# Redesigning an antibody Fv against an MbtH protein: the interface, swap by swap

The target is an MbtH protein from Sphingomonadales, one of a family of small proteins best known as partners of the enzymes that build nonribosomal peptides. The binder is an antibody Fv. Every structure and every binding outcome below was computed by a model, and none of it was measured at the bench.

Target: MPDSITITKAPIGGRYVVTFEPRSISWPSLEFRAHGEAMRCAEARRQVHGWPIEDKTGEGRTNG

Starting design, VH then VL: VH: QVQLVESGGGLVQPGRSLRLSCAASGFTFSNFIMHWVRQVPGKGLEWVSGISPSGGTTVYADFVKGRFTIARDNAKNSLFLQMNSLRAEDTALYYCAKFIAYDPAIGKTEGVWGQGTTVTVSS VL: AIQMTQSPSSLSASVGDRVTITCRTSQTGSAILNWYQQKPGKAPKLLIYDTSILQSGVPSRFSGSGYGTDFTLTISSLQPEDFATYFCQQFDPLPSAFGQGTKVEIK

Here is the predicted structure of the unmutated complex.
């Protein structure tokens, strides 16, 4: 069962990756084209599960 | 002990208005998003509207937008649905609901549904 | 708004059968998808949340899976108390949406 969420940028392609920690086959990483989509995905899980979000992209604001 | 109780349903003519109420008890009402969901007897569920814990943000299904207004009074643990310009297709059992959600103080909290209140829109 | 397509709309089965109900969403990956059971005259009861997590107190014969837009509720060995209507829900982000339901009847 995951206990936290991280948001990262893929090194190539400009994609945003939501990773559920600890990693498992039951909880694959998800890719998004926009930071806002990645954040909405993470926020939805935080609201239901309480998993804290670590945004490692440096874009942790809602300026979108 | 945890309970939602709807009231205010009834029979009304098309074009008229009704105001539904929902009384909450047994949980910290002001911590949660609250929802209205409706169901024609023997048919599927339709999400109608939701309101943020503070009441500052409201969201509506497209089929009720502009006609229905959701509101809450956290001091009275009450949720409301103002239904204007009612149509025959609004005929349904209306549920007040809280869905599964995490609370930082007590953890995962289960969903709660009321018994529903019936709205009938007929000539 | 998100559209939920649930199939079949009804099915007949015997006690002990494996039952599979599917739900297709118009949105990929980011949504919270739940499954509910509803018996006549009662409010819906949550079975599965966020695709595959079993709600406390729900029997382990219920399971959920899915990826992308295609999701499945499975009852591994149908019991007499499982004759009910089942709904999928995309519940977050708002606006939420429900599938039209699947009625499971005794054969």

Residues are numbered straight along each chain as shown, not by an antibody scheme.

The starting design leaned mostly on its light chain. VL S30 and A31 made backbone H-bonds to the target's R45, and S30 also packed on F32 and C41. VL I32 sat on the target's A44, R45 and V48. VL Y49 covered V48 and H49, and VL I53 rested on M1 and W27. VL D50 formed a salt bridge with the target's R45 and an H-bond with its H49. The heavy chain's main contribution was Y102 in CDR-H3, which paired backbone to backbone with Q47 and packed on H49 and G50.

## CDR-L3, around position 95

The first mutant was VL P95S, and its predicted grip on the target tightened by a wide margin. The swap was carried forward. Neither proline nor serine touched the target here, so the gain can't be read from the residue itself. The changes were elsewhere: VH I100 now packed on the target's V48, VH Y102 added a backbone pairing with V48, and the VH T109 side chain H-bonded to the V48 backbone. VL D92 let go of A44. Proline stiffens a loop and serine doesn't, so a small resettling of the loops is plausible, though the contacts don't prove it.

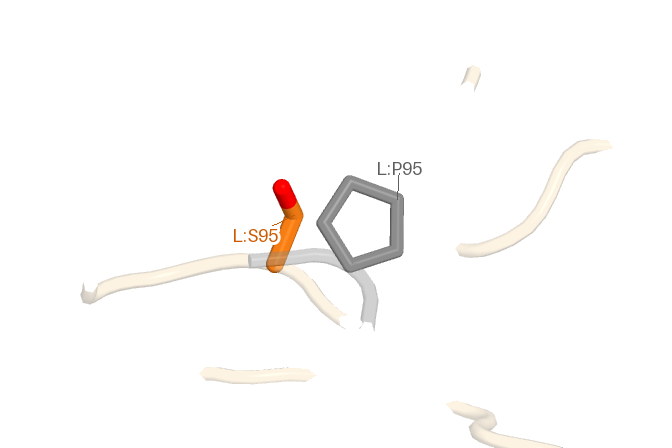
Close-up of VL P95S, with the old side chain in gray and the new one in orange; no target residue, which would be blue, is close enough to be drawn. Only one of the repeated predictions is pictured each time, with dashes for its possible hydrogen bonds; the text follows the consensus of the predictions, so the two can differ.

## CDR-L1 against the helix, with CDR-H3 and CDR-L2

Consider VH S30G/VH F99I/VL S30T, which was predicted to leave binding about where it was. None of it was kept. The two heavy-chain positions had no steady target contact before or after. VL T30 held the backbone H-bond to the target's R45 and reached more of the surface (F32, E37 and R40 as well as C41), while its neighbor A31 lost its own backbone H-bond to R45. The wider reach and the lost bond may have roughly offset each other.

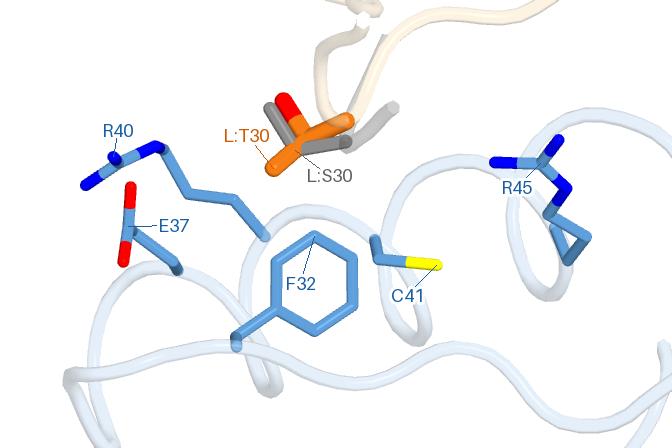
Close-up of VL S30T, with F32, E37, R40, C41 and R45 of the target.

Next came VH Y102R/VH T109H/VL D50S. With those in the sequence, affinity was predicted to be lower, so the best design so far stood. The binder also settled in a different pose. VH Y102 had paired with Q47 and V48 and packed on H49 and G50, but R102 only grazed the target's P28. VH H109 landed on I25 instead of bonding to V48, and VL S50 touched nothing, where D50 had gripped R45 and H49. Losing a negative charge opposite the target's positive R45 probably hurt, but three swaps together can't say which one moved the binder.

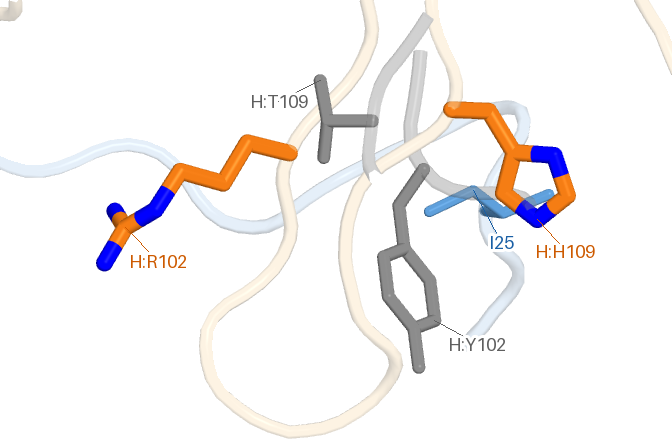
Close-up of VH Y102R and VH T109H, with the old binder laid onto the new pose and I25 of the target drawn.

The VL S30I/VL Y49F/VL I53E mutant was predicted to bind on par with the best design so far, and it was not carried forward. VL I30 packed on the target's F32, E37 and R40 and kept the backbone H-bond to R45. VL F49 covered V48 and H49 just as tyrosine had, while VL E53 kept W27 but gave up M1. Since phenylalanine made the same contacts, the aromatic ring at 49 seems to matter more than tyrosine's hydroxyl.

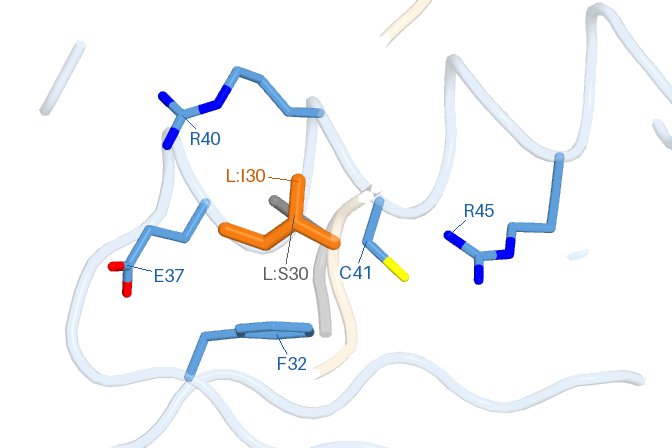
Close-up of VL S30I, with F32, E37, R40, C41 and R45 of the target.

VH I33V/VL S30Y/VL Y49Q was predicted to perform far worse than the best design so far, and was dropped. VH V33 brushed the target's Q47 exactly as isoleucine had. VL Y30 spread over F32, E37, R40 and C41 and kept its backbone H-bond to R45, so contact at that position grew. VL Q49 gained an H-bond to H49 but no longer packed on V48. Swapping an aromatic ring for a polar chain beside the target's V48 is a reasonable suspect, though the trio doesn't isolate it.

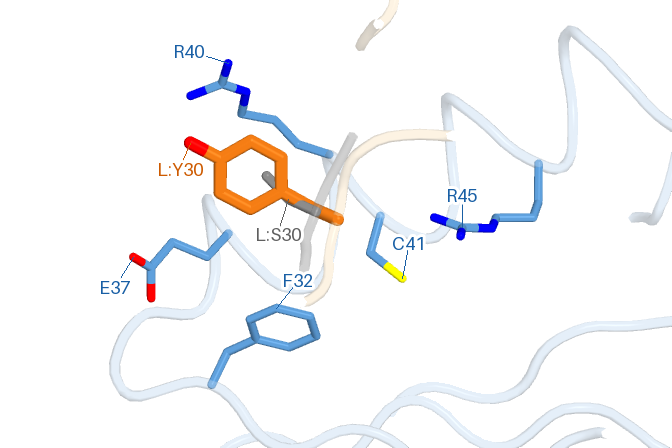
Close-up of VL S30Y, with F32, E37, R40, C41 and R45 of the target.

With VL D50G, made alone, the binder's predicted engagement with the target faded badly, and the swap was rejected. Aspartate had packed on the target's W27, bridged to R45 and H-bonded to H49. Glycine had no steady contact, and the whole pose shifted. With nothing else changed, the drop belongs to this position, most likely because glycine has no charge to offer R45.

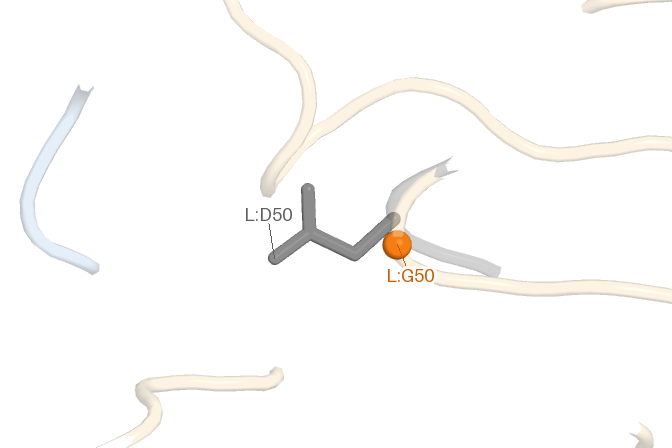
Close-up of VL D50G, with the old binder laid onto the new pose and no target residue close enough to be drawn.

## CDR-L3 beside Q47, and the tip of CDR-H3

For VH I33T/VL P93G, the predicted grip on the target tightened plainly, and both swaps were carried forward. VH T33 still only skimmed the target's Q47. At VL 93, proline had packed on A44 and Q47, while glycine made a backbone H-bond to Q47. VH T109 stopped packing on V48 but kept its H-bond there. The new bond to a polar residue may account for the gain, but the pair was never split.

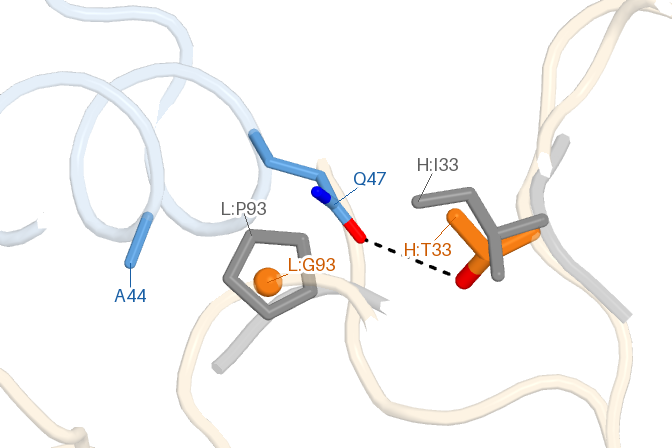
Close-up of VL P93G and VH I33T, with A44 and Q47 of the target.

Consider VL G29V/VL F91W/VL G93S, which was predicted to worsen binding; the best design so far was unchanged. VL V29 lost the light touches glycine had made around the target's R45. VL W91 still packed on V48. VL S93 merely skimmed Q47, without the backbone H-bond that G93 had made. That missing bond may be part of the story, but the three swaps can't be separated.

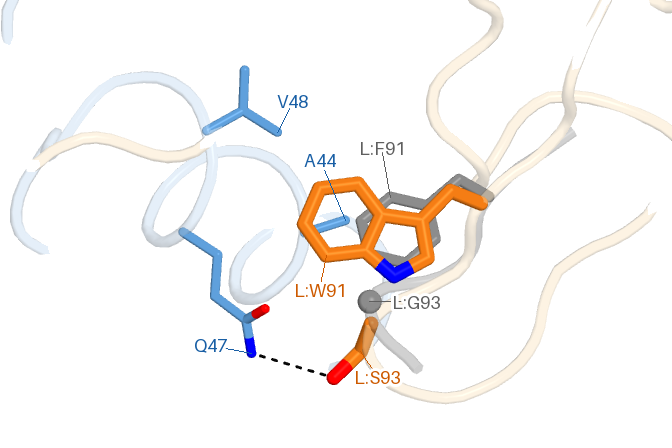
Close-up of VL F91W and VL G93S, with A44, Q47 and V48 of the target.

Once VH A101T/VH Y102E/VL G93L was in the sequence, affinity was predicted to be much lower, and the mutant was set aside. The contact list looks better than that. VH E102 kept its backbone pairing with Q47 and V48 and its packing on H49 and G50. VL L93 packed on R40, E43 and A44, and VL D92 gained a salt bridge with R40. On the debit side, G93's backbone H-bond to Q47 and T109's H-bond to V48 were gone. Those losses may have weighed in, but the contacts don't explain so large a fall.

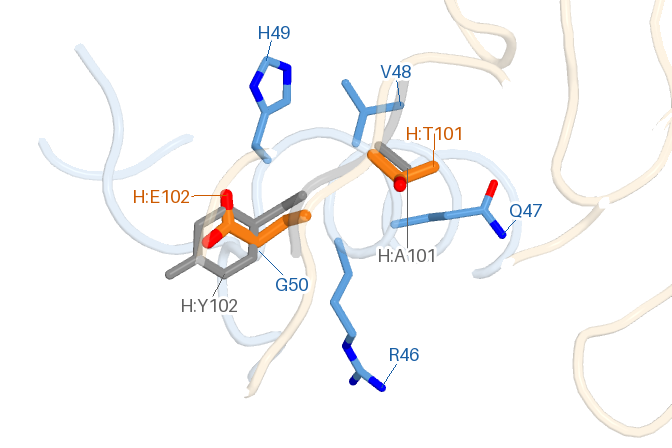
Close-up of VH Y102E and VH A101T, with R46, Q47, V48, H49 and G50 of the target.

Predicted binding after VH Y102E/VL I32V/VL I53F was worse than that of the best design so far, so nothing carried over. VH E102 kept its packing and its pairing with Q47, but not with V48, and T109's H-bond to V48 vanished again. VL V32 made the same contacts as isoleucine. VL F53 added H49 to M1 and W27, D92 bridged to R40, and D50 came off W27. A charged side chain may suit position 102 less well than tyrosine's ring, a cautious reading because E102 always arrived with company.

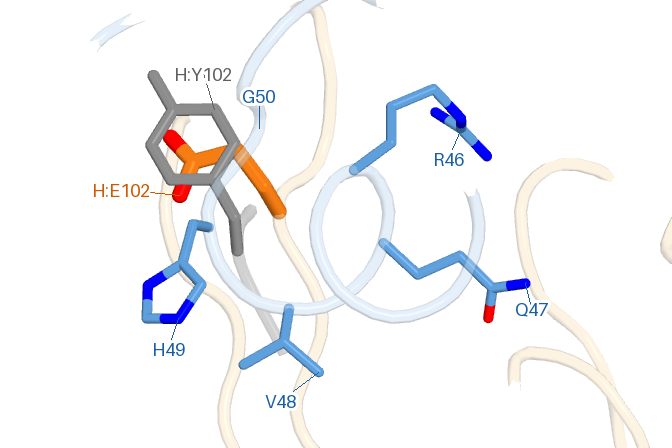
Close-up of VH Y102E, with R46, Q47, V48, H49 and G50 of the target.

## CDR-L2 and CDR-L1, revisited

Against the target, the VL D50S mutant was predicted to perform far worse than the best design so far, which stayed in place. This swap was made alone. Aspartate had touched W27 and H49, bridged to R45 and H-bonded to H49; with serine, the model could not settle on where the binder sits. Serine is polar but uncharged, so the likely problem is again the missing partner for the target's R45.

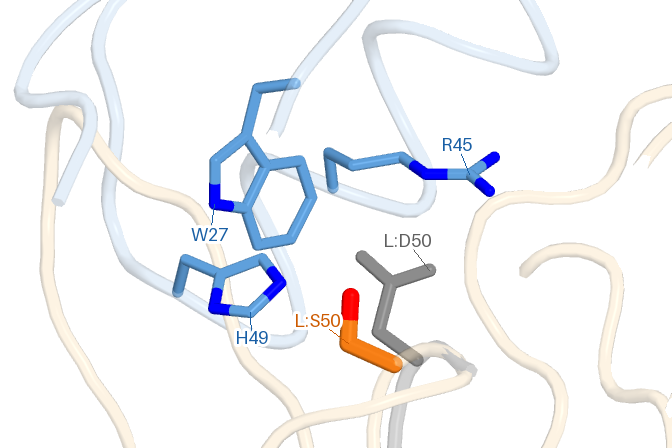
Close-up of VL D50S, with the variant laid onto the earlier design's pose and W27, R45 and H49 of the target drawn.

The VL G29N/VL G93P mutant's engagement with the target was predicted to remain steady, and neither swap was adopted. VL N29 packed on the target's L30 and made a backbone H-bond to R45. VL P93 gave up the backbone H-bond to Q47 and packed on R40, E43 and A44 instead. The new contacts may have paid for the lost one.

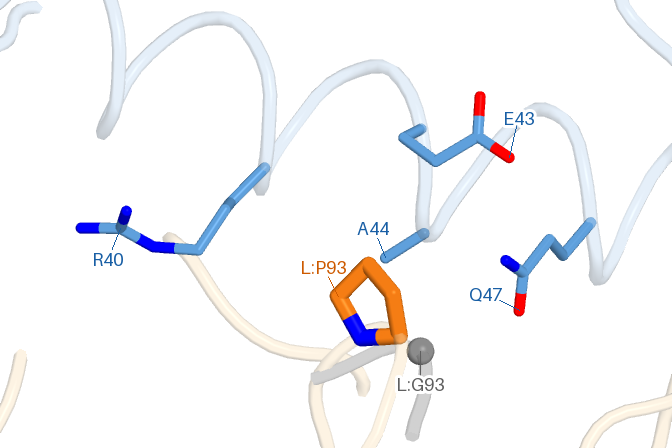
Close-up of VL G93P, with R40, E43, A44 and Q47 of the target.

## The V48 patch

With VH T109S/VL A31F/VL F91Y, the predicted grip on the target tightened again, and all three swaps were carried forward. The contacts barely moved. VH S109 kept the side-chain H-bond to the V48 backbone, VL F31 kept its backbone H-bond to R45, and VL Y91 still packed on V48. The one addition was VL S30 packing on R40. That is thin evidence for a plain gain, and the credit can't be divided.

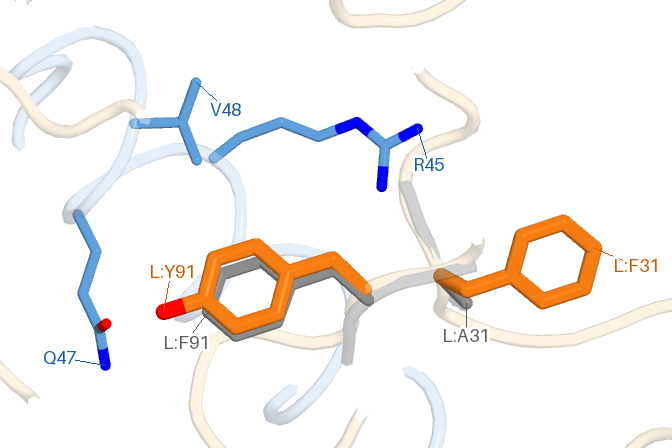
Close-up of VL F91Y and VL A31F, with R45, Q47 and V48 of the target.

Consider VH S109T/VH G111D/VL Y91F, which was predicted to worsen binding, leaving the best design so far as it was. VH T109 only grazed V48, without the H-bond serine had made. VH D111 touched nothing, and VL F91 packed on V48 as tyrosine had. The lost H-bond is the visible difference, yet threonine had made that same bond in earlier designs, so it isn't ruled out by its chemistry.

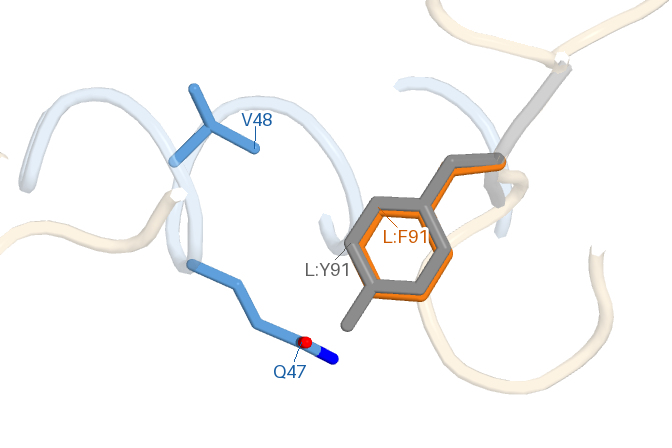
Close-up of VL Y91F, with Q47 and V48 of the target.

With VL I32V alone in the sequence, affinity was predicted to be about unchanged, and isoleucine stayed. Valine kept R45 and V48 but lost A44. It is a slightly smaller greasy side chain, which probably explains why so little changed.

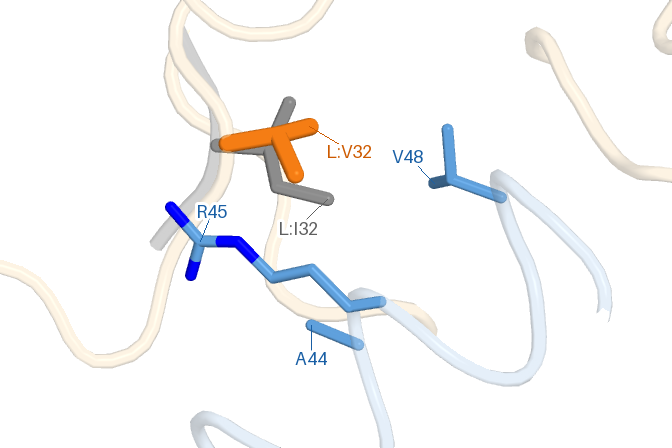
Close-up of VL I32V, with A44, R45 and V48 of the target.

## The final design

The overall best is the mutant that brought in VH T109S/VL A31F/VL F91Y, on top of VL P95S and VH I33T/VL P93G. It is predicted to bind far better than the starting design.

Final design, VH then VL: VH: QVQLVESGGGLVQPGRSLRLSCAASGFTFSNFTMHWVRQVPGKGLEWVSGISPSGGTTVYADFVKGRFTIARDNAKNSLFLQMNSLRAEDTALYYCAKFIAYDPAIGKSEGVWGQGTTVTVSS VL: AIQMTQSPSSLSASVGDRVTITCRTSQTGSFILNWYQQKPGKAPKLLIYDTSILQSGVPSRFSGSGYGTDFTLTISSLQPEDFATYFCQQYDGLSSAFGQGTKVEIK

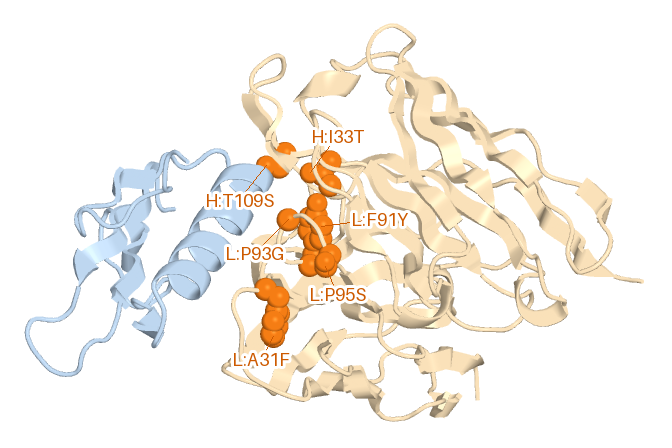
The whole final complex, with the target in pale blue, the binder in pale orange, and the side chains that differ from the start as orange spheres.

## What this target wants from a binder

The predictions favor, above all, a negative charge at VL 50 facing the target's R45 and H49. Glycine and serine each cost a great deal there when tried alone, so avoid small, uncharged replacements.

Around the target's V48, they favor an aromatic side chain at VL 49, where phenylalanine looked as good as tyrosine and glutamine came with a large loss in a mixed mutant. VL 32 wants a mid-sized greasy residue, either isoleucine or valine. At VL 91, tyrosine, phenylalanine and tryptophan all packed on V48, and the trials don't separate them cleanly.

On the heavy chain, tyrosine at 102 is the safer choice: arginine and glutamate appeared only in mutants that fared worse, always alongside other swaps. At VH 109, a small hydroxyl side chain can reach the V48 backbone, and mutants that lost that bond did worse, again never in isolation.

VL 30 looks forgiving, since its backbone holds R45 whatever the side chain. At VL 93, glycine's backbone bond to Q47 is favored, proline may be an acceptable trade, and serine and leucine came with losses in mixed mutants. Finally, VL P95S is a reminder that a residue with no target contact can still matter a great deal in the predictions.